# Shaping a nanobody against an FeS cluster biogenesis protein

The target is an FeS cluster biogenesis domain-containing protein from the Bacteroidota/Chlorobiota group.

Target sequence: MNKFLPLEITSLALQEIKNIKQNKGIPAEYALRIGIRGGGCSASYLIGFDKPKPSDETYEIEDLQILIDKKHLMYLIDLQVDFEETSEGRGFTFTKKTK

Starting nanobody, numbered sequentially rather than by an antibody scheme: EVQLLESGGGEVQPGGSLRLSCAASGFTFSNYAMSWYRQAPGKQREWVSTISSDGYTDYAESVKGRFTISRDNAKNTLYLQMSSLRAEDTAVYYCAKAQEEGLIPLNPGDYDYWGQGTLVTVKP

This is the structural model for those sequences.
Amino acid sequence: MNKFLPLEITSLALQEIKNIKQNKGIPAEYALRIGIRGGGCSASYLIGFDKPKPSDETYEIEDLQILIDKKHLMYLIDLQVDFEETSEGRGFTFTKKTK
Amino acid sequence: EVQLLESGGGEVQPGGSLRLSCAASGFTFSNYAMSWYRQAPGKQREWVSTISSDGYTDYAESVKGRFTISRDNAKNTLYLQMSSLRAEDTAVYYCAKAQEEGLIPLNPGDYDYWGQGTLVTVKP
Repeated sequence: MNKFLPLEITSLALQEIKNIKQNKGIPAEYALRIGIRGGGCSASYLIGFDKPKPSDETYEIEDLQILIDKKHLMYLIDLQVDFEETSEGRGFTFTKKTK
Repeated sequence: EVQLLESGGGEVQPGGSLRLSCAASGFTFSNYAMSWYRQAPGKQREWVSTISSDGYTDYAESVKGRFTISRDNAKNTLYLQMSSLRAEDTAVYYCAKAQEEGLIPLNPGDYDYWGQGTLVTVKP
């Protein structure tokens, strides 16, 4: 079953996520969760490994399972997940392209 | 309401050992992943170790084999047993609470509460 992911994960971010899952031995029952916390104009994005929940919609990209809570889907449309390495640190970034 | 209080830091010689504790209150401790981070003077905050709500543990490569993270859910306490300490381990150590139940965060921004830190000094 191929669902269309409502957001974009850049090649760099996807590779970093795969490396972390493989190299750190994250248990197989964990998948990548992308979600949102808060509401309105102050929403915060989150990214991490988590176990599937009944409220999740499940996606797959290059053998990586992705969990999105159904109630978060509309807020994640047109989101881009990228990865940055700077002198200030390493991390995943989120850019919303709604305008 | 949520409080995290680190303790157990101090001055130690190279090769020594310390055990850090993080007393937690104001949330259901057993439902959340917990992490240790550290920050040396003039440097960026660095991830050290994570323990998930169901007991999965992970370590930064620089501390693997020397540090052991653990939790006592009955005492709402997170621990970091440090051994074979080196000068580069000198830092303020922070415990951090994951924002969502069950989630193992990939970004520091997904930790919503942090302790005030405990200083570990390893002499050169």

All structures and binding effects here are computed rather than measured, so they may be mistaken.

## The CDR2 and CDR3 loops

The binder's Ser52 in CDR2 grazes target Tyr30, and its Gly102 in CDR3 brushes target Tyr30, Phe49 and Asp50. What do Ser52→Asp and Gly102→Tyr do together?

Prediction: The variant is expected to bind much more weakly than its parent, the best design so far. Asp52 hydrogen-bonds to target Tyr30, while Tyr102 adds no contact. A poorly accommodated charge or ring may be responsible, but the pair cannot be separated.

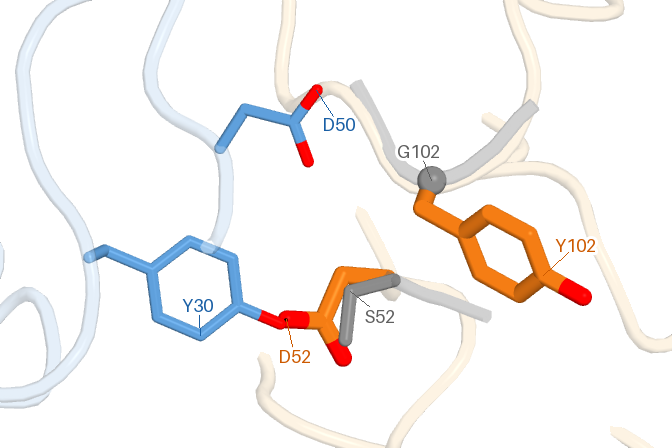
Ser52→Asp and Gly102→Tyr near target Tyr30 and Asp50, with old side chains gray, new ones orange and target residues blue. Dashes in these pictures mark polar contacts in a single prediction; some don't hold up in repeat predictions, and the text doesn't count them.

Binder Tyr56 lies against target Gly25, Ile26 and Pro27 and hydrogen-bonds to the backbone of Lys24. How does Tyr56→Asp fare?

Prediction: Predicted affinity is lower. Asp56 keeps only the Pro27 contact. Losing the ring's broad packing surface probably outweighs a salt bridge gained between binder Asp110 and target Arg37.

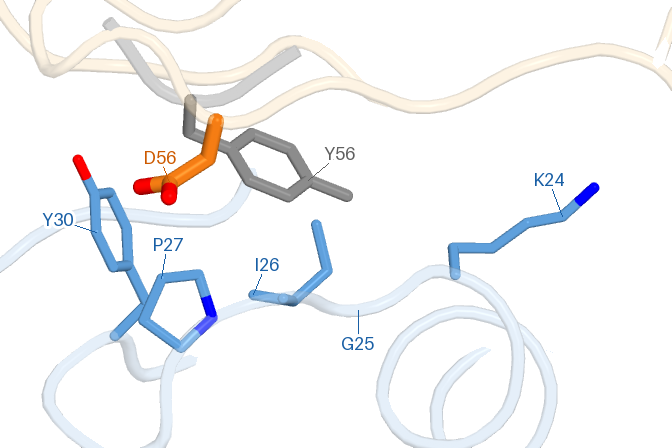
Tyr56→Asp beside target Lys24, Gly25, Ile26 and Pro27.

In CDR3, Asn107 rests on target Phe92 and hydrogen-bonds to its backbone. What follows from Asn107→Asp?

Prediction: The substitution is expected to reduce affinity. Asp107 has no lasting contact with the target. Aspartate resembles asparagine in shape but lacks its hydrogen-bond donor, which this site may need.

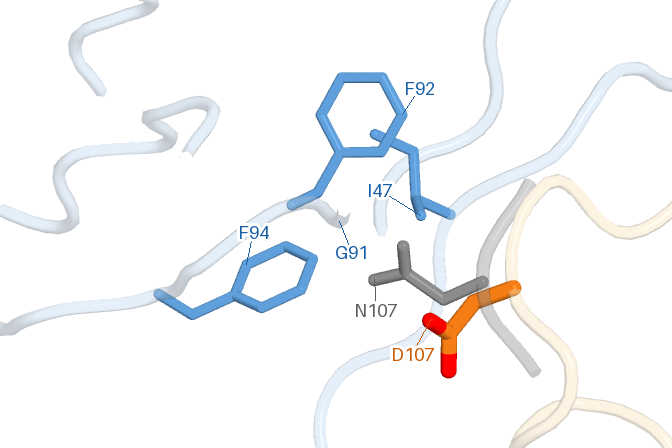
Asn107→Asp near target Ile47, Phe92 and Phe94.

What if that same asparagine on target Phe92 changes by Asn107→Arg, together with Gly102→Asn at the lightly touching CDR3 glycine?

Prediction: This variant is predicted to bind more weakly. Asn102 remains peripheral. Arg107 reaches target Ile47, Phe94 and the Tyr45 backbone but leaves Phe92, possibly a poor trade.

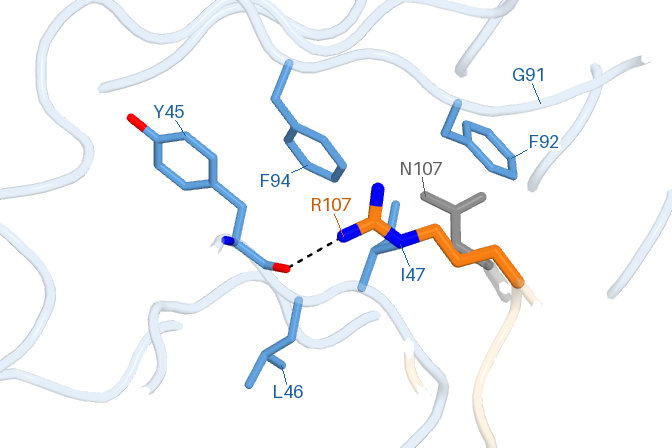
Asn107→Arg among target Tyr45, Ile47, Phe92 and Phe94.

Binder Glu100 packs against target Arg37 and Leu46 and forms a salt bridge with the arginine, while binder Asp112 has no stable partner on the target. What is the effect of Glu100→Val with Asp112→Ala?

Prediction: Predicted affinity falls. Val100 only skims Leu46, and Ala112 makes no steady contact. Removing two acids probably makes the loop a poorer match for the positive Arg37.

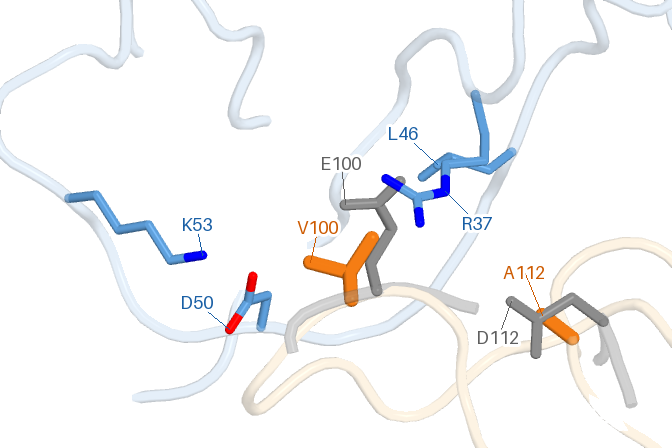
Glu100→Val and Asp112→Ala with target Arg37 and Leu46.

Binder Leu103 sits against target Arg33, Gly48 and Asp50. Its neighbor Ile104 touches target Tyr30 and pairs backbone to backbone with Phe49. How do Leu103→Pro and Ile104→Val compare with the parent?

Prediction: Together they are expected to reduce affinity. Pro103 contacts target Leu46 and Asp50, while Val104 keeps the backbone bond but loses Tyr30. Contacts also shift elsewhere, so both reduced packing and a changed loop shape may contribute.

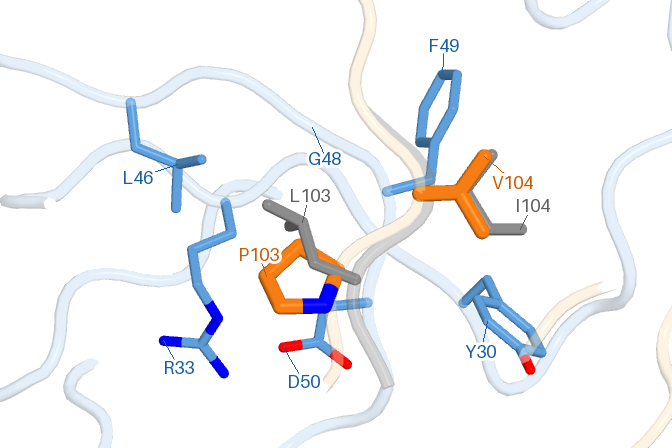
Leu103→Pro and Ile104→Val near target Tyr30, Arg33, Leu46, Phe49 and Asp50.

Binder Gly102 has only glancing contact with target Tyr30, Phe49 and Asp50. What does Gly102→Asn do alone?

Prediction: Predicted affinity is about the same, and the parent stays. Asn102 touches those residues just as lightly. This points to Asn107→Arg as the likely cost in the earlier pair.

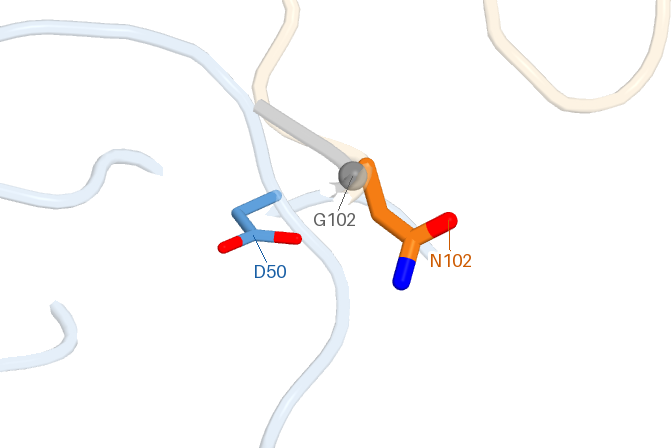
Gly102→Asn beside target Asp50.

## Along the target's strands

Binder Asp110 leans on target Leu46 and hydrogen-bonds to the Ile47 backbone. What happens with Asp110→Asn?

Prediction: The variant is predicted to bind more tightly and becomes the parent. Asn110 keeps both contacts and adds a hydrogen bond to the target's Tyr45 backbone. An amide can donate as well as accept hydrogen bonds, which probably suits this strand. Among other gains, binder Asp112 forms a salt bridge with target Arg37.

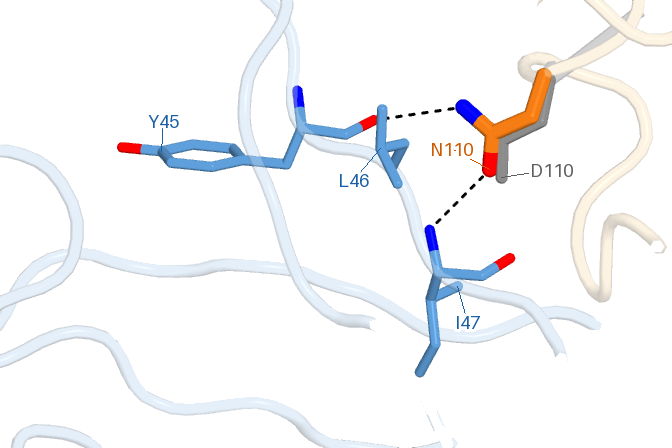
Asp110→Asn along target Tyr45, Leu46 and Ile47.

Binder Gln99 packs against target Arg37 and hydrogen-bonds to it through its own backbone. Does Gln99→Glu make a difference?

Prediction: Expected affinity is essentially unchanged, so Gln99 stays. Glu99 keeps these contacts and adds a salt bridge to Arg37. The cost of shedding water from the charges may cancel their attraction.

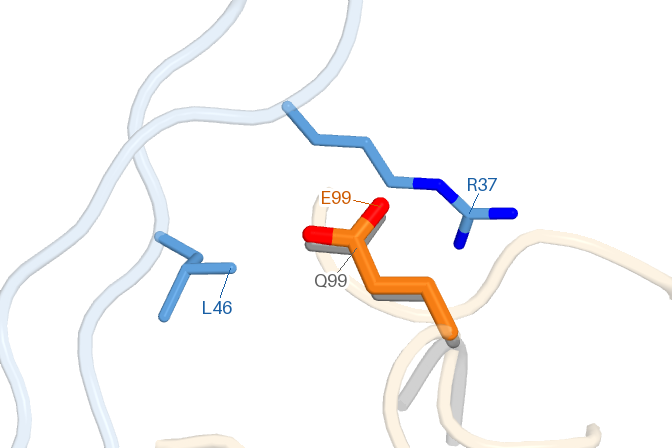
Gln99→Glu near target Arg37 and Leu46.

Binder Leu106 nestles among target Ile20, Ile47, Gly48, Phe49 and Phe92, with its backbone bonded to that of Ile47. How does the site respond to Leu106→Tyr?

Prediction: Predicted affinity is far lower. Tyr106 keeps the backbone bond and touches target Ile20, Lys24 and Phe49, but no longer packs with Ile47, Gly48 or Phe92. The larger, polar-tipped ring seems unable to settle into this hydrophobic pocket.

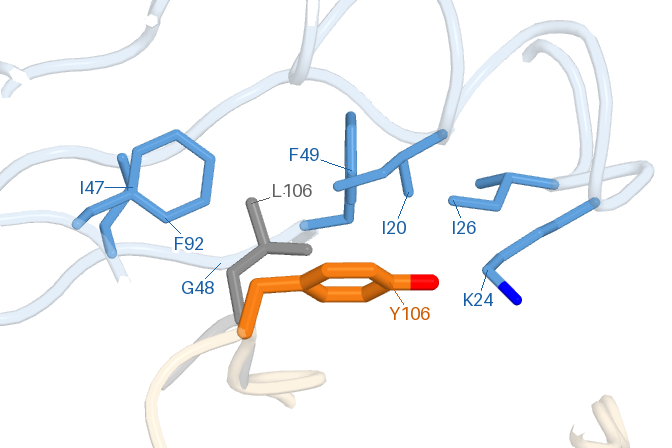
Leu106→Tyr among target Ile20, Lys24, Ile47, Phe49 and Phe92.

In the current parent, Glu100 rests on target Leu46, while Asn107 touches target Ile47 and Phe92 and bonds to the latter's backbone. What comes of Glu100→Arg with Asn107→Phe?

Prediction: The pair is expected to reduce affinity sharply. Arg100 forms salt bridges with target Asp50 and Asp69 but approaches the positive Arg33 and Lys53. Phe107 lies against target Ile47 and Phe94, without the Phe92 bond. Repulsion and the lost bond may both matter.

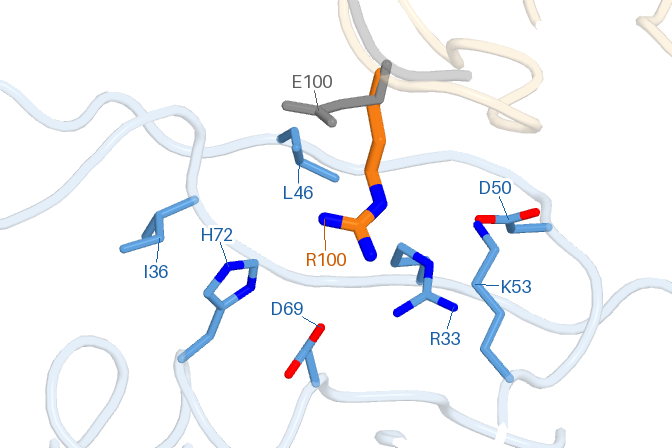
Glu100→Arg among target Arg33, Leu46, Asp50, Lys53 and Asp69.

Binder Ser52 grazes target Tyr30, and binder Gln99 engages target Arg37. Where do Ser52→Gly and Gln99→Lys lead?

Prediction: Much weaker binding is predicted. Gly52 loses its light contact. Lys99 stays against Arg37 and adds contacts with target Leu46 and Ser44. A positive charge beside the arginine may be costly, and glycine may loosen CDR2, where Tyr56 slips off target Pro27.

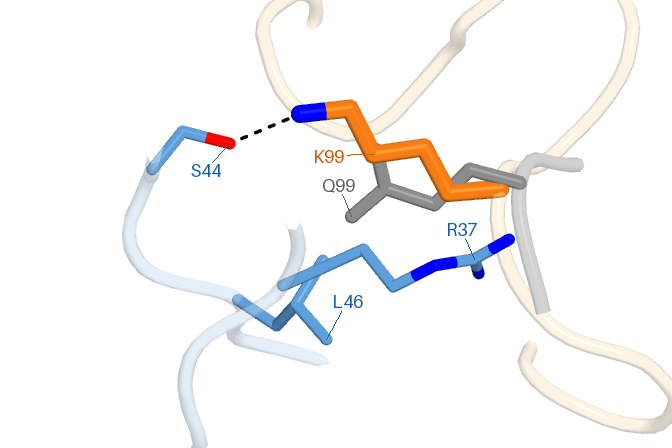
Gln99→Lys near target Arg37, Ser44 and Leu46.

Binder Glu100 lies against target Leu46. What if Glu100→Asp shortens the side chain and keeps its charge?

Prediction: Predicted affinity holds level, and Glu100 is retained. Asp100 exchanges the Leu46 packing for a salt bridge with target Arg37, apparently an even trade.

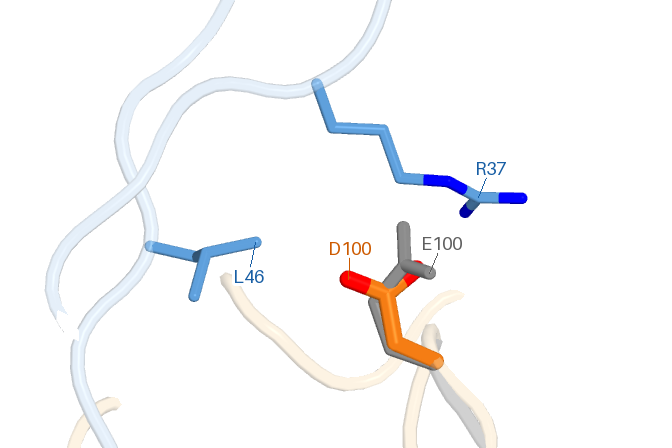
Glu100→Asp beside target Arg37 and Leu46.

Binder Ile104 meets target Tyr30 with its side chain and target Phe49 with its backbone. What does Ile104→Ser do?

Prediction: The variant is predicted to bind far more weakly. Its position on the target cannot be modelled reliably, so no contacts explain the result. Isoleucine's hydrophobic bulk may help hold CDR3 against the strand.

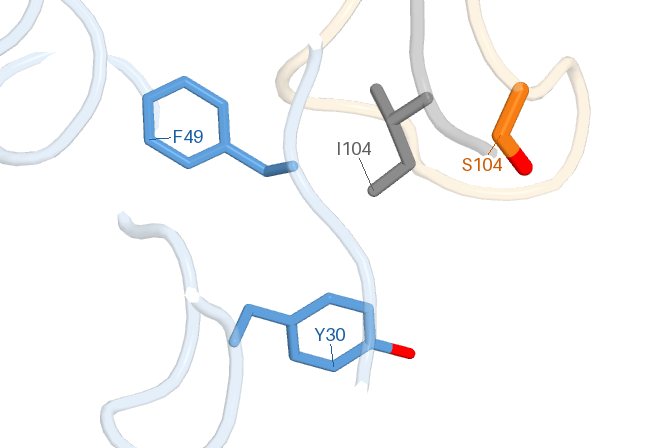
Ile104→Ser with target Tyr30 and Phe49.

## CDR2 and the target's Lys24 to Tyr30 stretch

Binder Asp54 hydrogen-bonds to target Tyr30 and pairs with Lys51, though it lies near the like-charged Glu29. Binder Tyr56 covers target Ile26 and Pro27 and bonds to the Lys24 backbone. How do Asp54→Ala and Tyr56→Ile fare?

Prediction: Predicted affinity is lower. Ala54 merely brushes Tyr30, and Ile56 contacts Pro27 and Tyr30. The lost polar bonds and aromatic surface probably outweigh any relief from Glu29 repulsion.

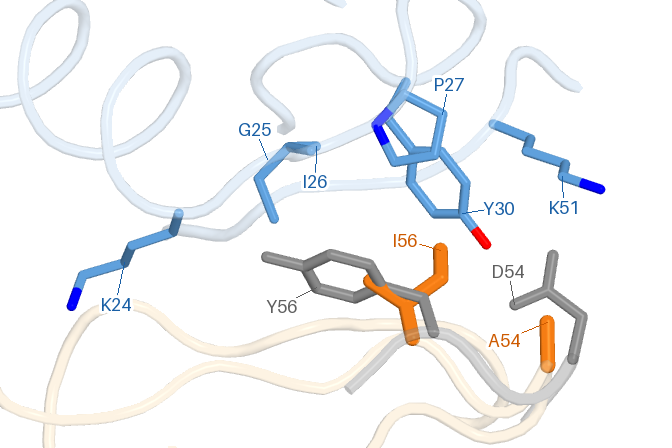
Asp54→Ala and Tyr56→Ile near target Lys24, Pro27, Tyr30 and Lys51.

Binder Tyr56 still spans target Lys24, Ile26 and Pro27, and binder Ser52 still skims Tyr30. What about Ser52→Ala with Tyr56→Phe?

Prediction: These substitutions are expected to enhance affinity, and both are carried forward. Ala52 remains in light contact with Tyr30. Phe56 gives up the hydrogen bond and lies across target Gly25, Ile26 and Pro27. The ring seems to matter more than its hydroxyl, though either substitution could supply the gain.

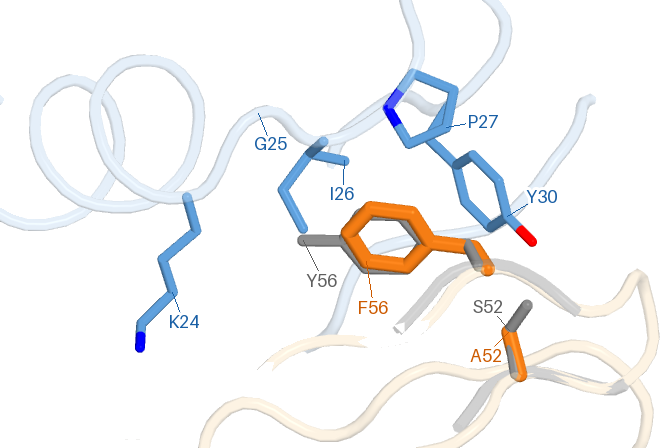
Ser52→Ala and Tyr56→Phe beside target Gly25, Ile26, Pro27 and Tyr30.

Binder Asp58 packs against target Lys24 and forms a salt bridge with it, while Pro108 in CDR3 has no persistent target contact. What results from Asp58→Ser and Pro108→Arg?

Prediction: Predicted affinity is higher, making this variant the parent. Ser58 still touches Lys24 and now hydrogen-bonds to its backbone, while Arg108 bonds to the backbone of target Glu88. These bonds may more than repay the lost salt bridge, but their separate effects are unknown.

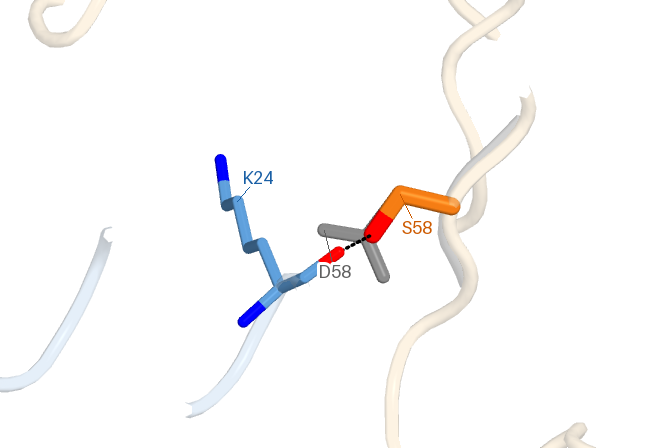
Asp58→Ser beside target Lys24.

Binder Ala52 only just reaches target Tyr30. How does Ala52→Leu compare?

Prediction: It is predicted to bind more weakly, so Ala52 stays. Leu52 packs against Tyr30 and binder Ile104 gains contacts, but Arg108 loses its bond to target Glu88. The contacts do not clearly explain the decline; the added bulk may nudge the loops out of position.

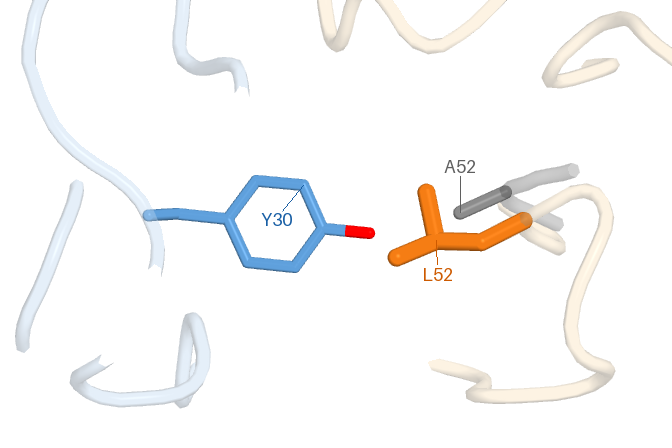
Ala52→Leu beside target Tyr30.

## The whole interface

The best design carries Ser52→Ala, Tyr56→Phe, Asp58→Ser, Pro108→Arg and Asp110→Asn. It is predicted to bind far more tightly than the starting nanobody, with a confidently modelled interface.

Final sequence: EVQLLESGGGEVQPGGSLRLSCAASGFTFSNYAMSWYRQAPGKQREWVSTIASDGFTSYAESVKGRFTISRDNAKNTLYLQMSSLRAEDTAVYYCAKAQEEGLIPLNRGNYDYWGQGTLVTVKP

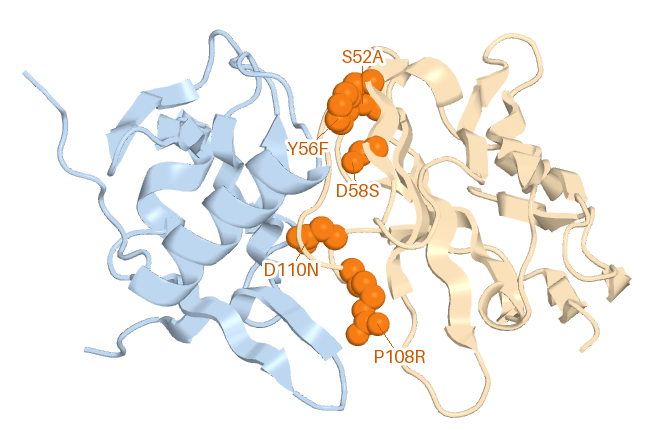
The final complex, with the target pale blue, the binder pale orange and side chains that differ from the start as orange spheres.

The predictions favor a CDR3 that pairs its backbone with target Ile47 and Phe49, supported by aliphatic side chains: Leu106 in the hydrophobic pocket, Ile104 against target Tyr30 and probably Leu103 alongside. At binder positions 107 and 110, they favor asparagine over aspartate for bonding to the target backbone. Near target Arg37, binder position 99 accepts glutamine or glutamate, and position 100 accepts either acid.

In CDR2, they favor an aromatic ring at 56 over target Gly25 to Pro27, and a small side chain such as alanine at 52. Keeping Asp54 beside target Lys51 and combining Ser58 with Arg108 also look favorable, though that evidence comes from paired substitutions.

The predictions argue against tyrosine at binder position 106, serine at 104, aspartate at 56 and leucine at 52, and less directly against positive charges at 99 or 100. An added salt bridge alone does not assure higher predicted affinity here; well-fitted packing and hydrogen bonds to the target's backbone appear to be the better guides.